Review of an antibody Fv against acyl carrier protein

The starting design is an antibody Fv that sits across a largely helical, acidic face of acyl carrier protein from Enterobacterales. All structures and outcomes here are computed, and none has been checked by experiment.

Target: MDKLKELLTEVFGVPENNIQDNKSLELIGLDSISIVEFQIEIERAFKIDEGKLALVNQDTLNTIKERVKVLQNV

Starting design: VH: EVQLVQSGAEVKKPGSSVKVSCKASGGTSIYYLISWVRQAPGQGLEWMGAILPPDGGTNYAQKFQGRVTITADESTSTAYMELSSLRSEDTAVYYCARLDFYRKALDYWGQGTLVTVSS VL: NFMLTQPHSVSESPGKTVTISCTRSSGSIKYNPIQWYQQRPGSAPTTVIYEGDKRASGVPDRFSGSIDSSSNSASLTISGLKTEDEADYYCQSSDLRTQTGIFGGGTKLTVL

Backbone model:
């Protein structure tokens, strides 16, 4: 199951139809504060060291998934 | 060590505005907000809003939407809270506090600023 | 929106144990754990517990926090009560959907 989509819908209240894998976090509907909170929930869920995920508003679910894979192997 | 120092007490008339400053010193983390919380005499704590200083992104409590403006000057490490259209009910001590995103807690609090609204 | 409900006051004798409850009306405390703050008269609040059960730096280990997900509530427990523990205690949580911070109404602890 896609944990990122679960967080967006269940925790951040983003409508499922506004979520697409190549859509930026800004266009998905996250503001700058929400993006930091989303980063932290992802870091916790995937056991990534604090601050390493370094999300920006142009990130997409696809770029985030790739970055998580890289960070988990180190 | 983080310290938050606020501007001094103010006496205001109804209908005017007040702008309270909060200067942060120490600390180097970028994962924190400056939050504003007020406390009317004999009452509890009431969250007003917050700012992410590097970015300037803000969020406000619905009760204060349209009357409160929170800003930050990164060059001076100072956040500001401005409350307009003051009423006697706005008489309170206004605190700034730093939210640590990872702890989800207000770790450091300013000393408080008394704002008295009287005619 | 949600509310945090605390008792208005609690009292207990020195050396005894007191528990202060905080119940969240809607939305799970699992993703928005409860924080606890102590406020002595005339002073700014200070953090006692964060993330439901973690003590802030300098807080004695006689202060403990717990979460009960089934009742959507948290508790602050103070054992070995001292007169210096007499203060107001506030619980706090957030709503990531609306990004609002909410405080409970506060609990006045009297140590008799």
């Amino acid at each position: 199951m896609d944990k990122l989509k679960e967080l967006l819908t269940e925790v951040f209240g983003v409508p499922e139809n506004n979520i697409q894998d190549n859509k930026s976090l800004e266009l998905i509907g996250l503001d700058s504060i929400s993006i930091v909170e989303f980063q932290i929930e992802i870091e916790r869920a995937f056991k990534i060291d604090e601050g390493k995920l370094a999300l920006v508003n142009q990130d997409t679910l696809n770029t985030i998934k790739e970055r998580v894979k890289v960070l988990q192997n180190v | 060590e983080v310290q938050l120092v606020q501007s001094g007490a103010e006496v205001k008339k109804p209908g005017s505005s007040v702008k309270v400053s909060c200067k942060a010193s120490g600390g180097t983390s970028i994962y924190y907000l400056i939050s504003w919380v007020r406390q009317a005499p004999g009452q509890g704590l009431e969250w007003m809003g917050a700012i992410l200083p590097p970015d300037g992104g803000t969020n406000y409590a619905q009760k204060f939407q349209g009357r409160v403006t929170i800003t930050a000057d990164e060059s001076t490490s100072t956040a500001y809270m401005e409350l307009s259209s003051l009423r006697s009910e706005d008489t309170a001590v206004y605190y700034c506090a730093r939210l640590d995103f990872y702890r989800k807690a207000l770790d450091y609090w300013g000393q408080g600023t008394l704002v008295t609204v009287s005619s | 929106n949600f509310m945090l409900t605390q008792p208005h006051s609690v009292s207990e004798s020195p050396g005894k144990t007191v528990t202060i409850s905080c119940t969240r009306s809607s939305g799970s405390i699992k993703y928005n754990p409860i924080q606890w703050y102590q406020q002595r008269p005339g002073s700014a609040p200070t953090t006692v517990i964060y993330e439901g059960d973690k003590r802030a730096s300098g807080v004695p280990d006689r202060f403990s926090g717990s979460i009960d997900s089934s009742s959507n509530s948290a508790s602050l427990t103070i054992s070995g009560l001292k007169t210096e523990d007499e203060a107001d205690y506030y619980c706090q949580s957030s709503d990531l959907r609306t990004q609002t911070g909410i405080f409970g109404g506060g609990t006045k602890l009297t140590v008799l």

Binder residues are marked HC (heavy chain) or LC (light chain) and numbered sequentially along each chain; unmarked residues are the target's. The HC loops cover I33, V36 and I40, while the LC loops lie over V11 and F12. HC K104 forms a salt bridge with E41, as does LC E51 with R44.

1. HC G57M replaces a CDR-H2 glycine that only grazes S32 and I33. The modelled interface improves, and this becomes the parent sequence. Methionine lies against D31 and I33, probably adding some coverage that glycine cannot.

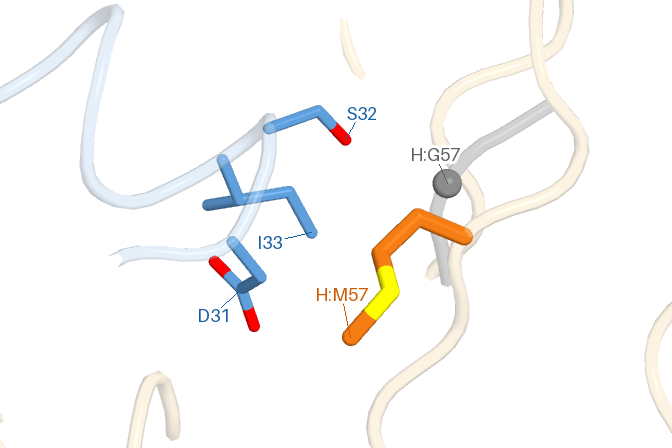
HC G57M beside D31, S32 and I33, with the old residue gray, the new one orange and target residues blue. Here and below, any dashes link polar atoms that lie close in one sampled model; a bond that most other predictions lack is treated as absent in the text.

2. HC F101M, LC N32F and LC L96R come together. In CDR-H3, HC F101 covers I33, V36, E37 and I40; LC N32 has no lasting contact, and LC L96 meets V11, F12 and E37. Predicted affinity rises, and all three replacements carry forward. Methionine keeps V36 and E37, phenylalanine brushes E10 and V11, and arginine touches V11 and pairs with E41. The gain cannot be assigned to any one of them.

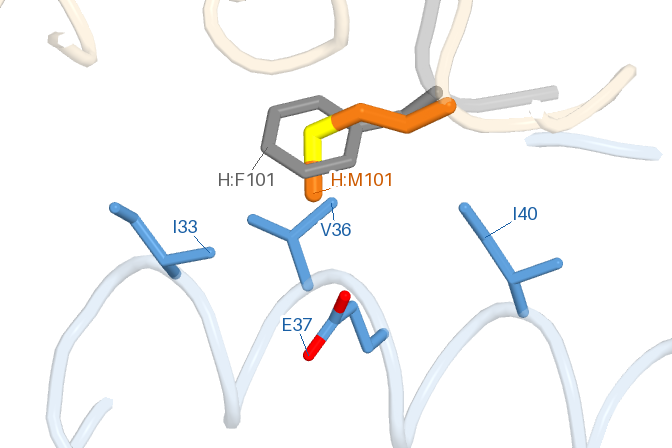
HC F101M with I33, V36, E37 and I40.

3. HC Y102F and LC Y31T replace two tyrosines. The first, in CDR-H3, rests on I40 and E50 and hydrogen-bonds to Q39, E43 and the G51 backbone. The second, in CDR-L1, bonds to E6 and contacts E10 and V11. The variant scores level with the parent sequence, which stays. Phenylalanine retains I40 and E50, while threonine hardly reaches V11, suggesting that the lost hydrogen bonds contribute little.

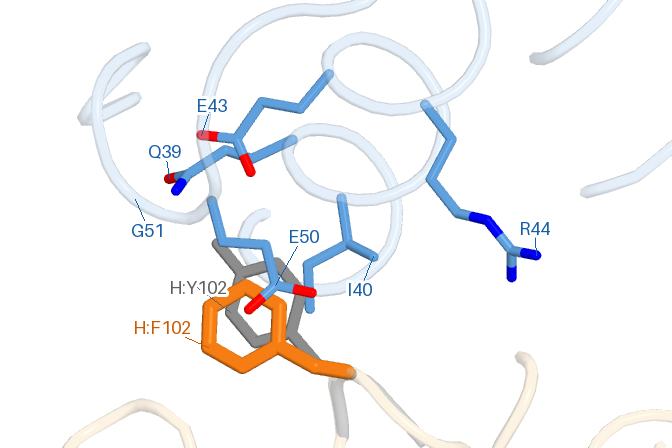
HC Y102F with Q39, I40, E43 and E50.

4. HC Y102G removes the ring over I40 and E50, and LC R97F replaces a CDR-L3 arginine lying against F12 and G13. The modelled interaction gets much weaker, and neither is kept. Glycine retains only a backbone hydrogen bond to R44, phenylalanine finds no stable contact, and LC R96 loses its salt bridge. The missing ring is a likely cause, though this step does not isolate it.

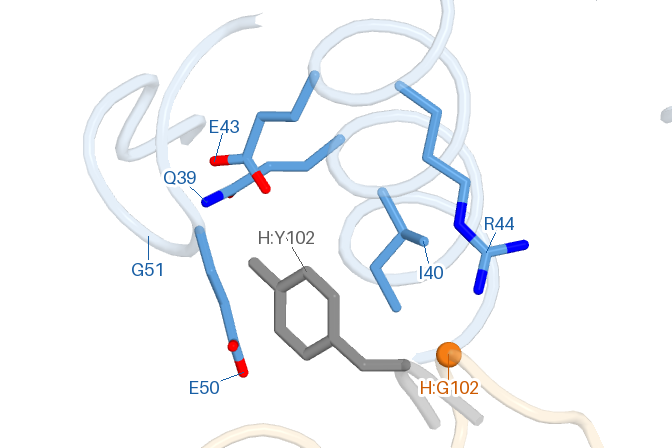
HC Y102G with I40, R44 and E50.

5. HC I30L alters a CDR-H1 residue that skims V36, while LC Y31H replaces the tyrosine contacting E6, E10 and V11. Predicted affinity holds about steady, so the parent sequence remains. Leucine sits clear of the target, and histidine keeps E10 and V11. The E6 bond and the LC R96 salt bridge disappear, so both seem dispensable.

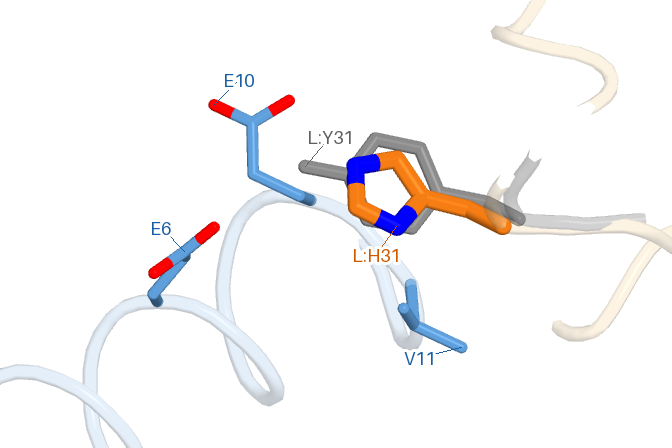
LC Y31H with E6, E10 and V11.

6. HC M57G takes the methionine off D31 and I33, alongside HC L99F and LC G101L at positions without regular target contact. The modelled interface is essentially unchanged, and nothing is adopted. Glycine again grazes S32 and I33, and neither larger side chain engages the target. The contacts do not explain why undoing step 1 costs nothing here.

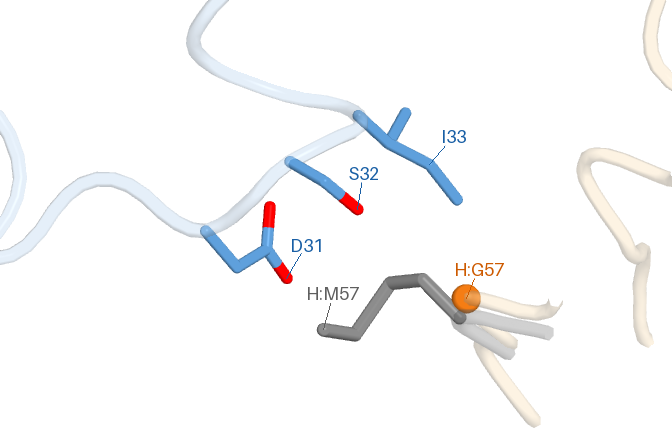
HC M57G with D31, S32 and I33.

7. HC R103K and LC Q99K change residues with only glancing contacts, the former with R44 and the latter with I33, S34 and E37. The modelled interaction gets stronger, giving a new parent sequence. HC K103 stays marginal, while LC K99 forms a salt bridge from CDR-L3 to D31. That charge pairing is the likelier explanation, although the replacements are not tested apart.

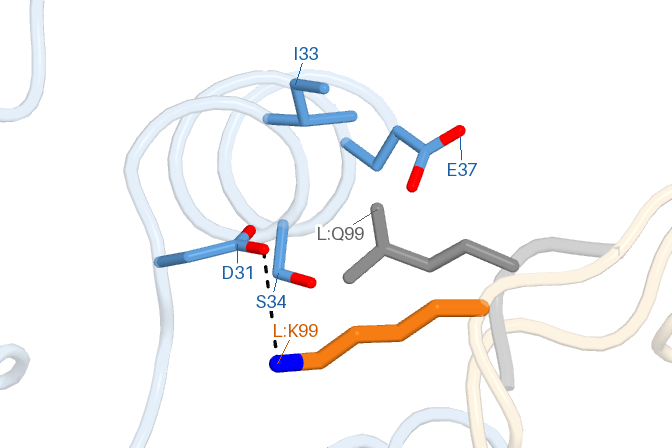
LC Q99K with D31, I33, S34 and E37.

8. HC L52R replaces a CDR-H2 leucine against S32 and I33. With it, LC R96N replaces an arginine that now covers V11 and F12 and pairs with E37. The result scores about the same and is set aside. HC R52 keeps I33, and asparagine keeps V11 and F12 while hydrogen-bonding to E37, which plausibly preserves enough of the fit.

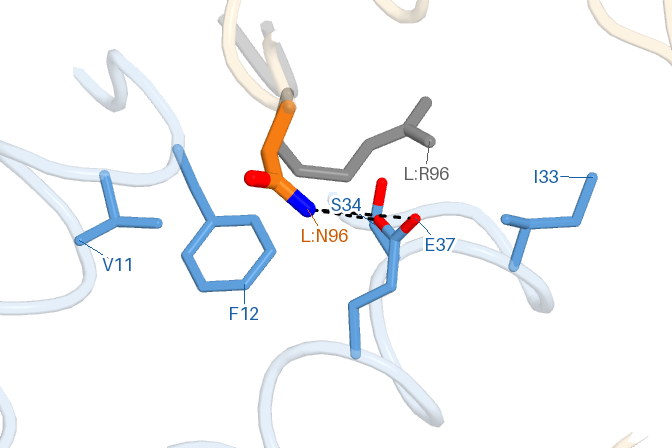
LC R96N with V11, F12 and E37.

9. HC L33W changes a CDR-H1 leucine touching I33, while HC N59G and LC K99F remove a hydrogen bond and a salt bridge to D31. Predicted affinity falls sharply, and the parent sequence stands. Both new rings contact I33, but the binder shifts and CDR-H2 loses contacts with D31 and S32. Crowding around I33, the loss of polar partners for D31, or both may be responsible.

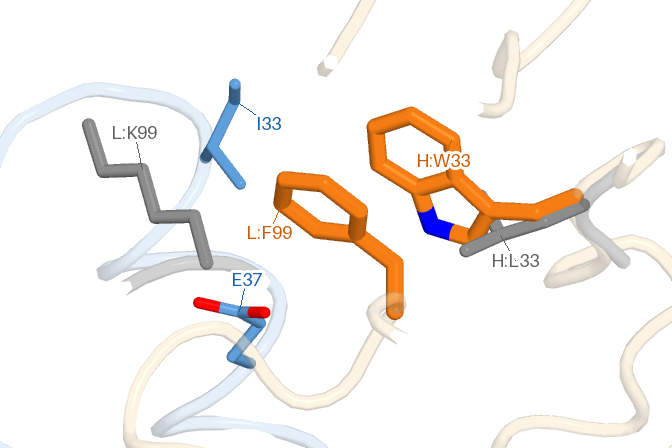
LC K99F and HC L33W with I33 and E37, the old binder overlaid on the new pose.

10. LC R96N is tried alone, replacing the arginine at V11, F12 and E37. Predicted affinity hardly moves, and arginine stays. Asparagine again keeps the hydrophobic contacts and hydrogen-bonds to E37, implying that this position needs no positive charge.

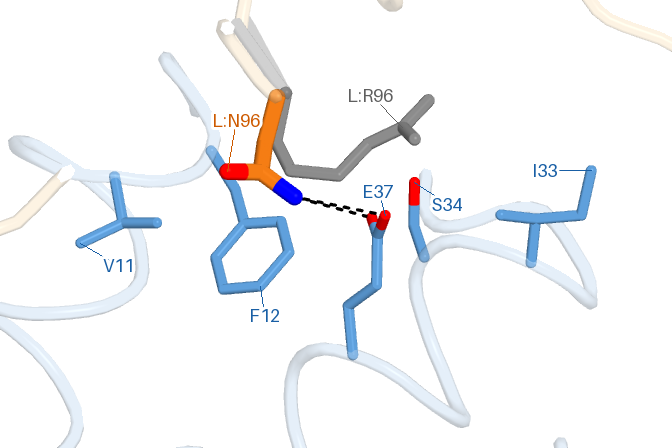
LC R96N beside V11, F12, S34 and E37.

11. HC Y102D puts aspartate in place of the tyrosine spanning I40, E43, E50 and G51. The modelled interface deteriorates severely, and the replacement is dropped. Aspartate still touches I40 and even gains a salt bridge with R44. That apparently cannot make up for losing the ring, and a negative charge near E43 and E50 may add to the cost.

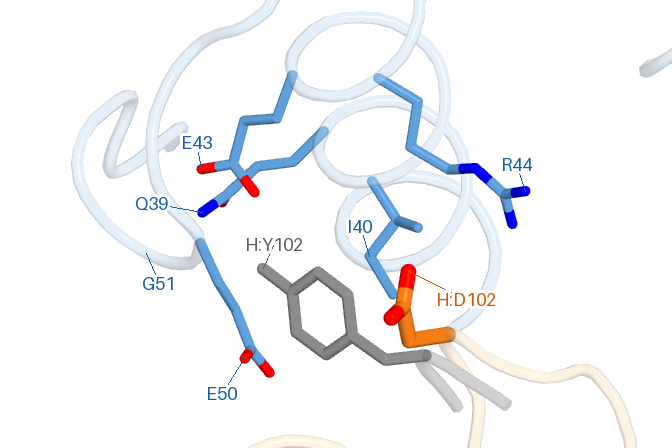
HC Y102D with I40, E43, R44 and E50.

12. HC Y102G, LC F32P and LC R97F are combined. The tyrosine covers I40 and E50, the phenylalanine now rests on V11, and the arginine meets F12 and G13 while bonding backbone to backbone with V11. This variant scores far below the parent sequence and is discarded. The binder moves: glycine keeps only its R44 backbone bond, proline disengages, and LC F97 just skims G13. Ring loss is again a plausible contributor.

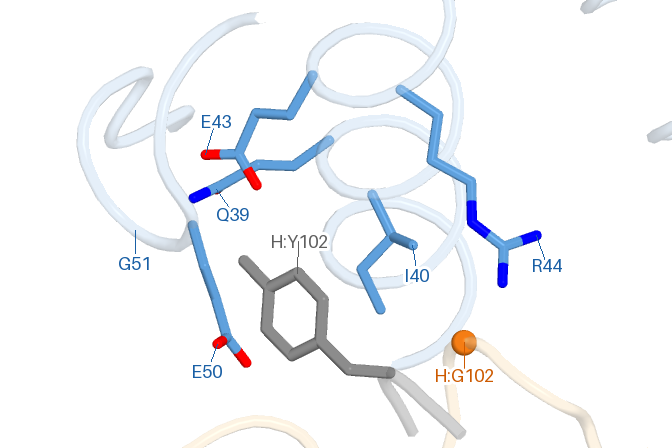
HC Y102G beside I40, E43, R44 and E50.

13. HC Y31T, HC L33V and HC M57E alter CDR-H1 and CDR-H2. The tyrosine contacts V36 and bonds to Q39, the leucine meets I33, and the methionine meets D31 and I33. The modelled interaction gets weaker, so none is retained. Threonine and valine fall short of the target, while glutamate lies along D31, S32 and I33. Lost reach and repulsion from D31 could each matter.

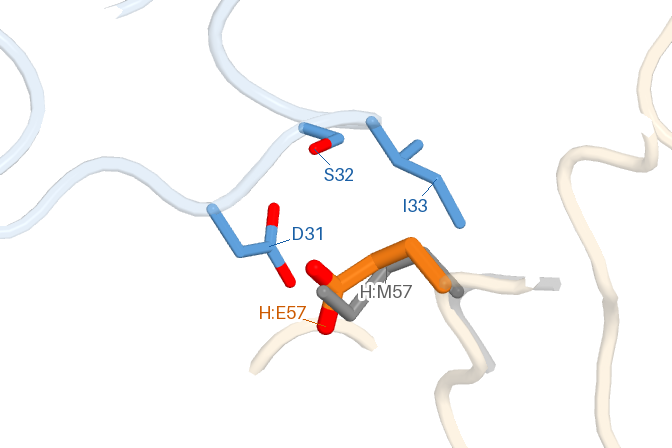
HC M57E with D31, S32 and I33.

14. HC Y102R replaces the ring on I40 and E50, LC R96F the arginine on V11, F12 and E37, and LC G101V a glycine without lasting contact. Predicted affinity falls, leaving the parent sequence in place. HC R102 reaches I40 and forms a salt bridge with E50, phenylalanine keeps the old neighbours, and valine stays out of contact. Charge pairing again seems a poor substitute for the tyrosine ring, though the other replacements may contribute.

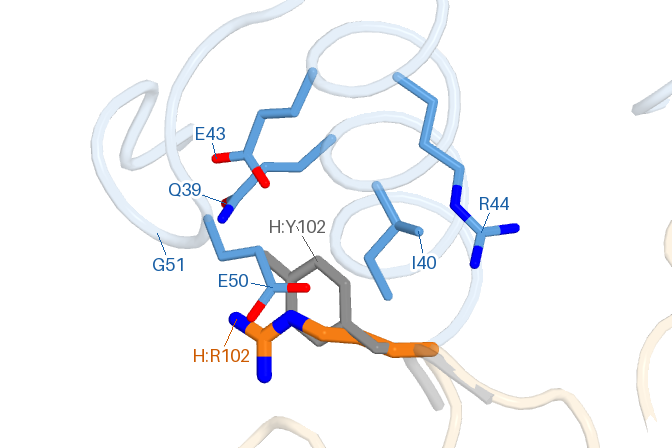
HC Y102R with I40, E43, R44 and E50.

15. LC F32N removes a ring from V11, and LC R96F replaces the arginine paired with E37. The modelled interaction is about as strong as before, and neither carries forward. Asparagine loses contact, while phenylalanine spreads over V11, F12, E37 and E41. Its broader contact may offset the losses, or those may simply matter little.

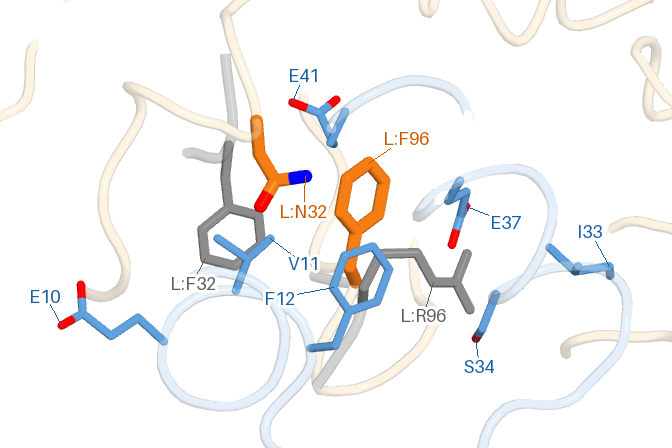
LC R96F and LC F32N with V11, F12, E37 and E41.

16. LC R96Y alone replaces the arginine at V11, F12 and E37. It scores on a par with the parent sequence, which is kept. Tyrosine covers the same residues and hydrogen-bonds to E41, consistent with a site that accepts varied side chains.

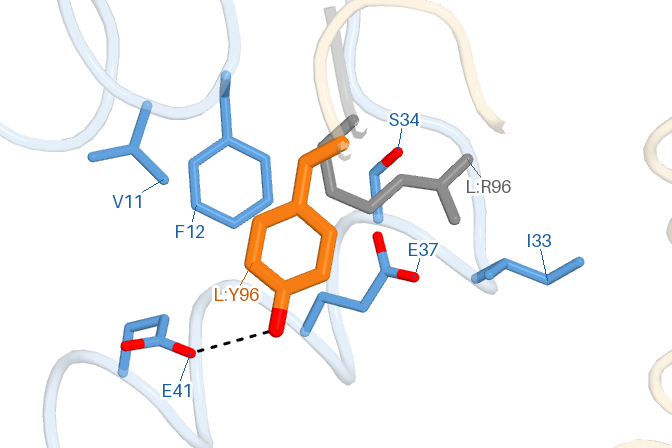
LC R96Y with V11, F12, E37 and E41.

The best design is that of step 7, carrying HC G57M, HC F101M, HC R103K, LC N32F, LC L96R and LC Q99K. It scores far above the start, and its interface is predicted with confidence.

Final design: VH: EVQLVQSGAEVKKPGSSVKVSCKASGGTSIYYLISWVRQAPGQGLEWMGAILPPDGMTNYAQKFQGRVTITADESTSTAYMELSSLRSEDTAVYYCARLDMYKKALDYWGQGTLVTVSS VL: NFMLTQPHSVSESPGKTVTISCTRSSGSIKYFPIQWYQQRPGSAPTTVIYEGDKRASGVPDRFSGSIDSSSNSASLTISGLKTEDEADYYCQSSDRRTKTGIFGGGTKLTVL

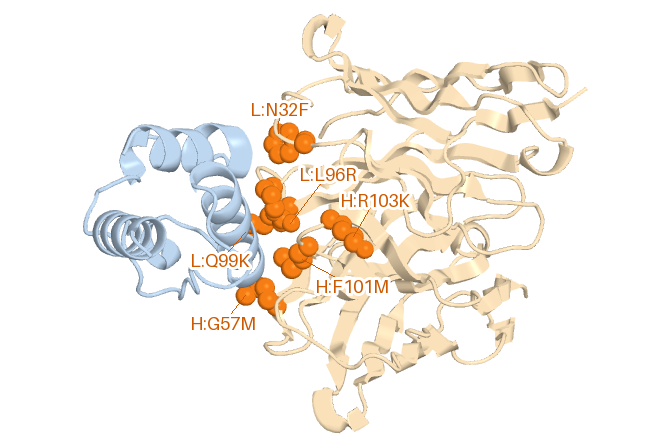
The final complex, with the target pale blue, the binder pale orange and side chains that differ from the start as orange spheres.

The predictions most clearly favor an aromatic ring at HC 102, over I40 and E50, with the hydroxyl apparently optional. Evidence from combined replacements also favors side chains long enough to reach V36 and I33, such as HC Y31 and HC L33, and polar or positive partners for D31, such as HC N59 and LC K99. Methionine at HC 57 helps, though not demonstrably in every background. LC 96 covers V11 and F12 about equally well as arginine, asparagine, phenylalanine or tyrosine. The predictions argue against aspartate at HC 102 and, less directly, against glycine or arginine there, added bulky rings around I33, an acid beside D31, and phenylalanine at LC 97.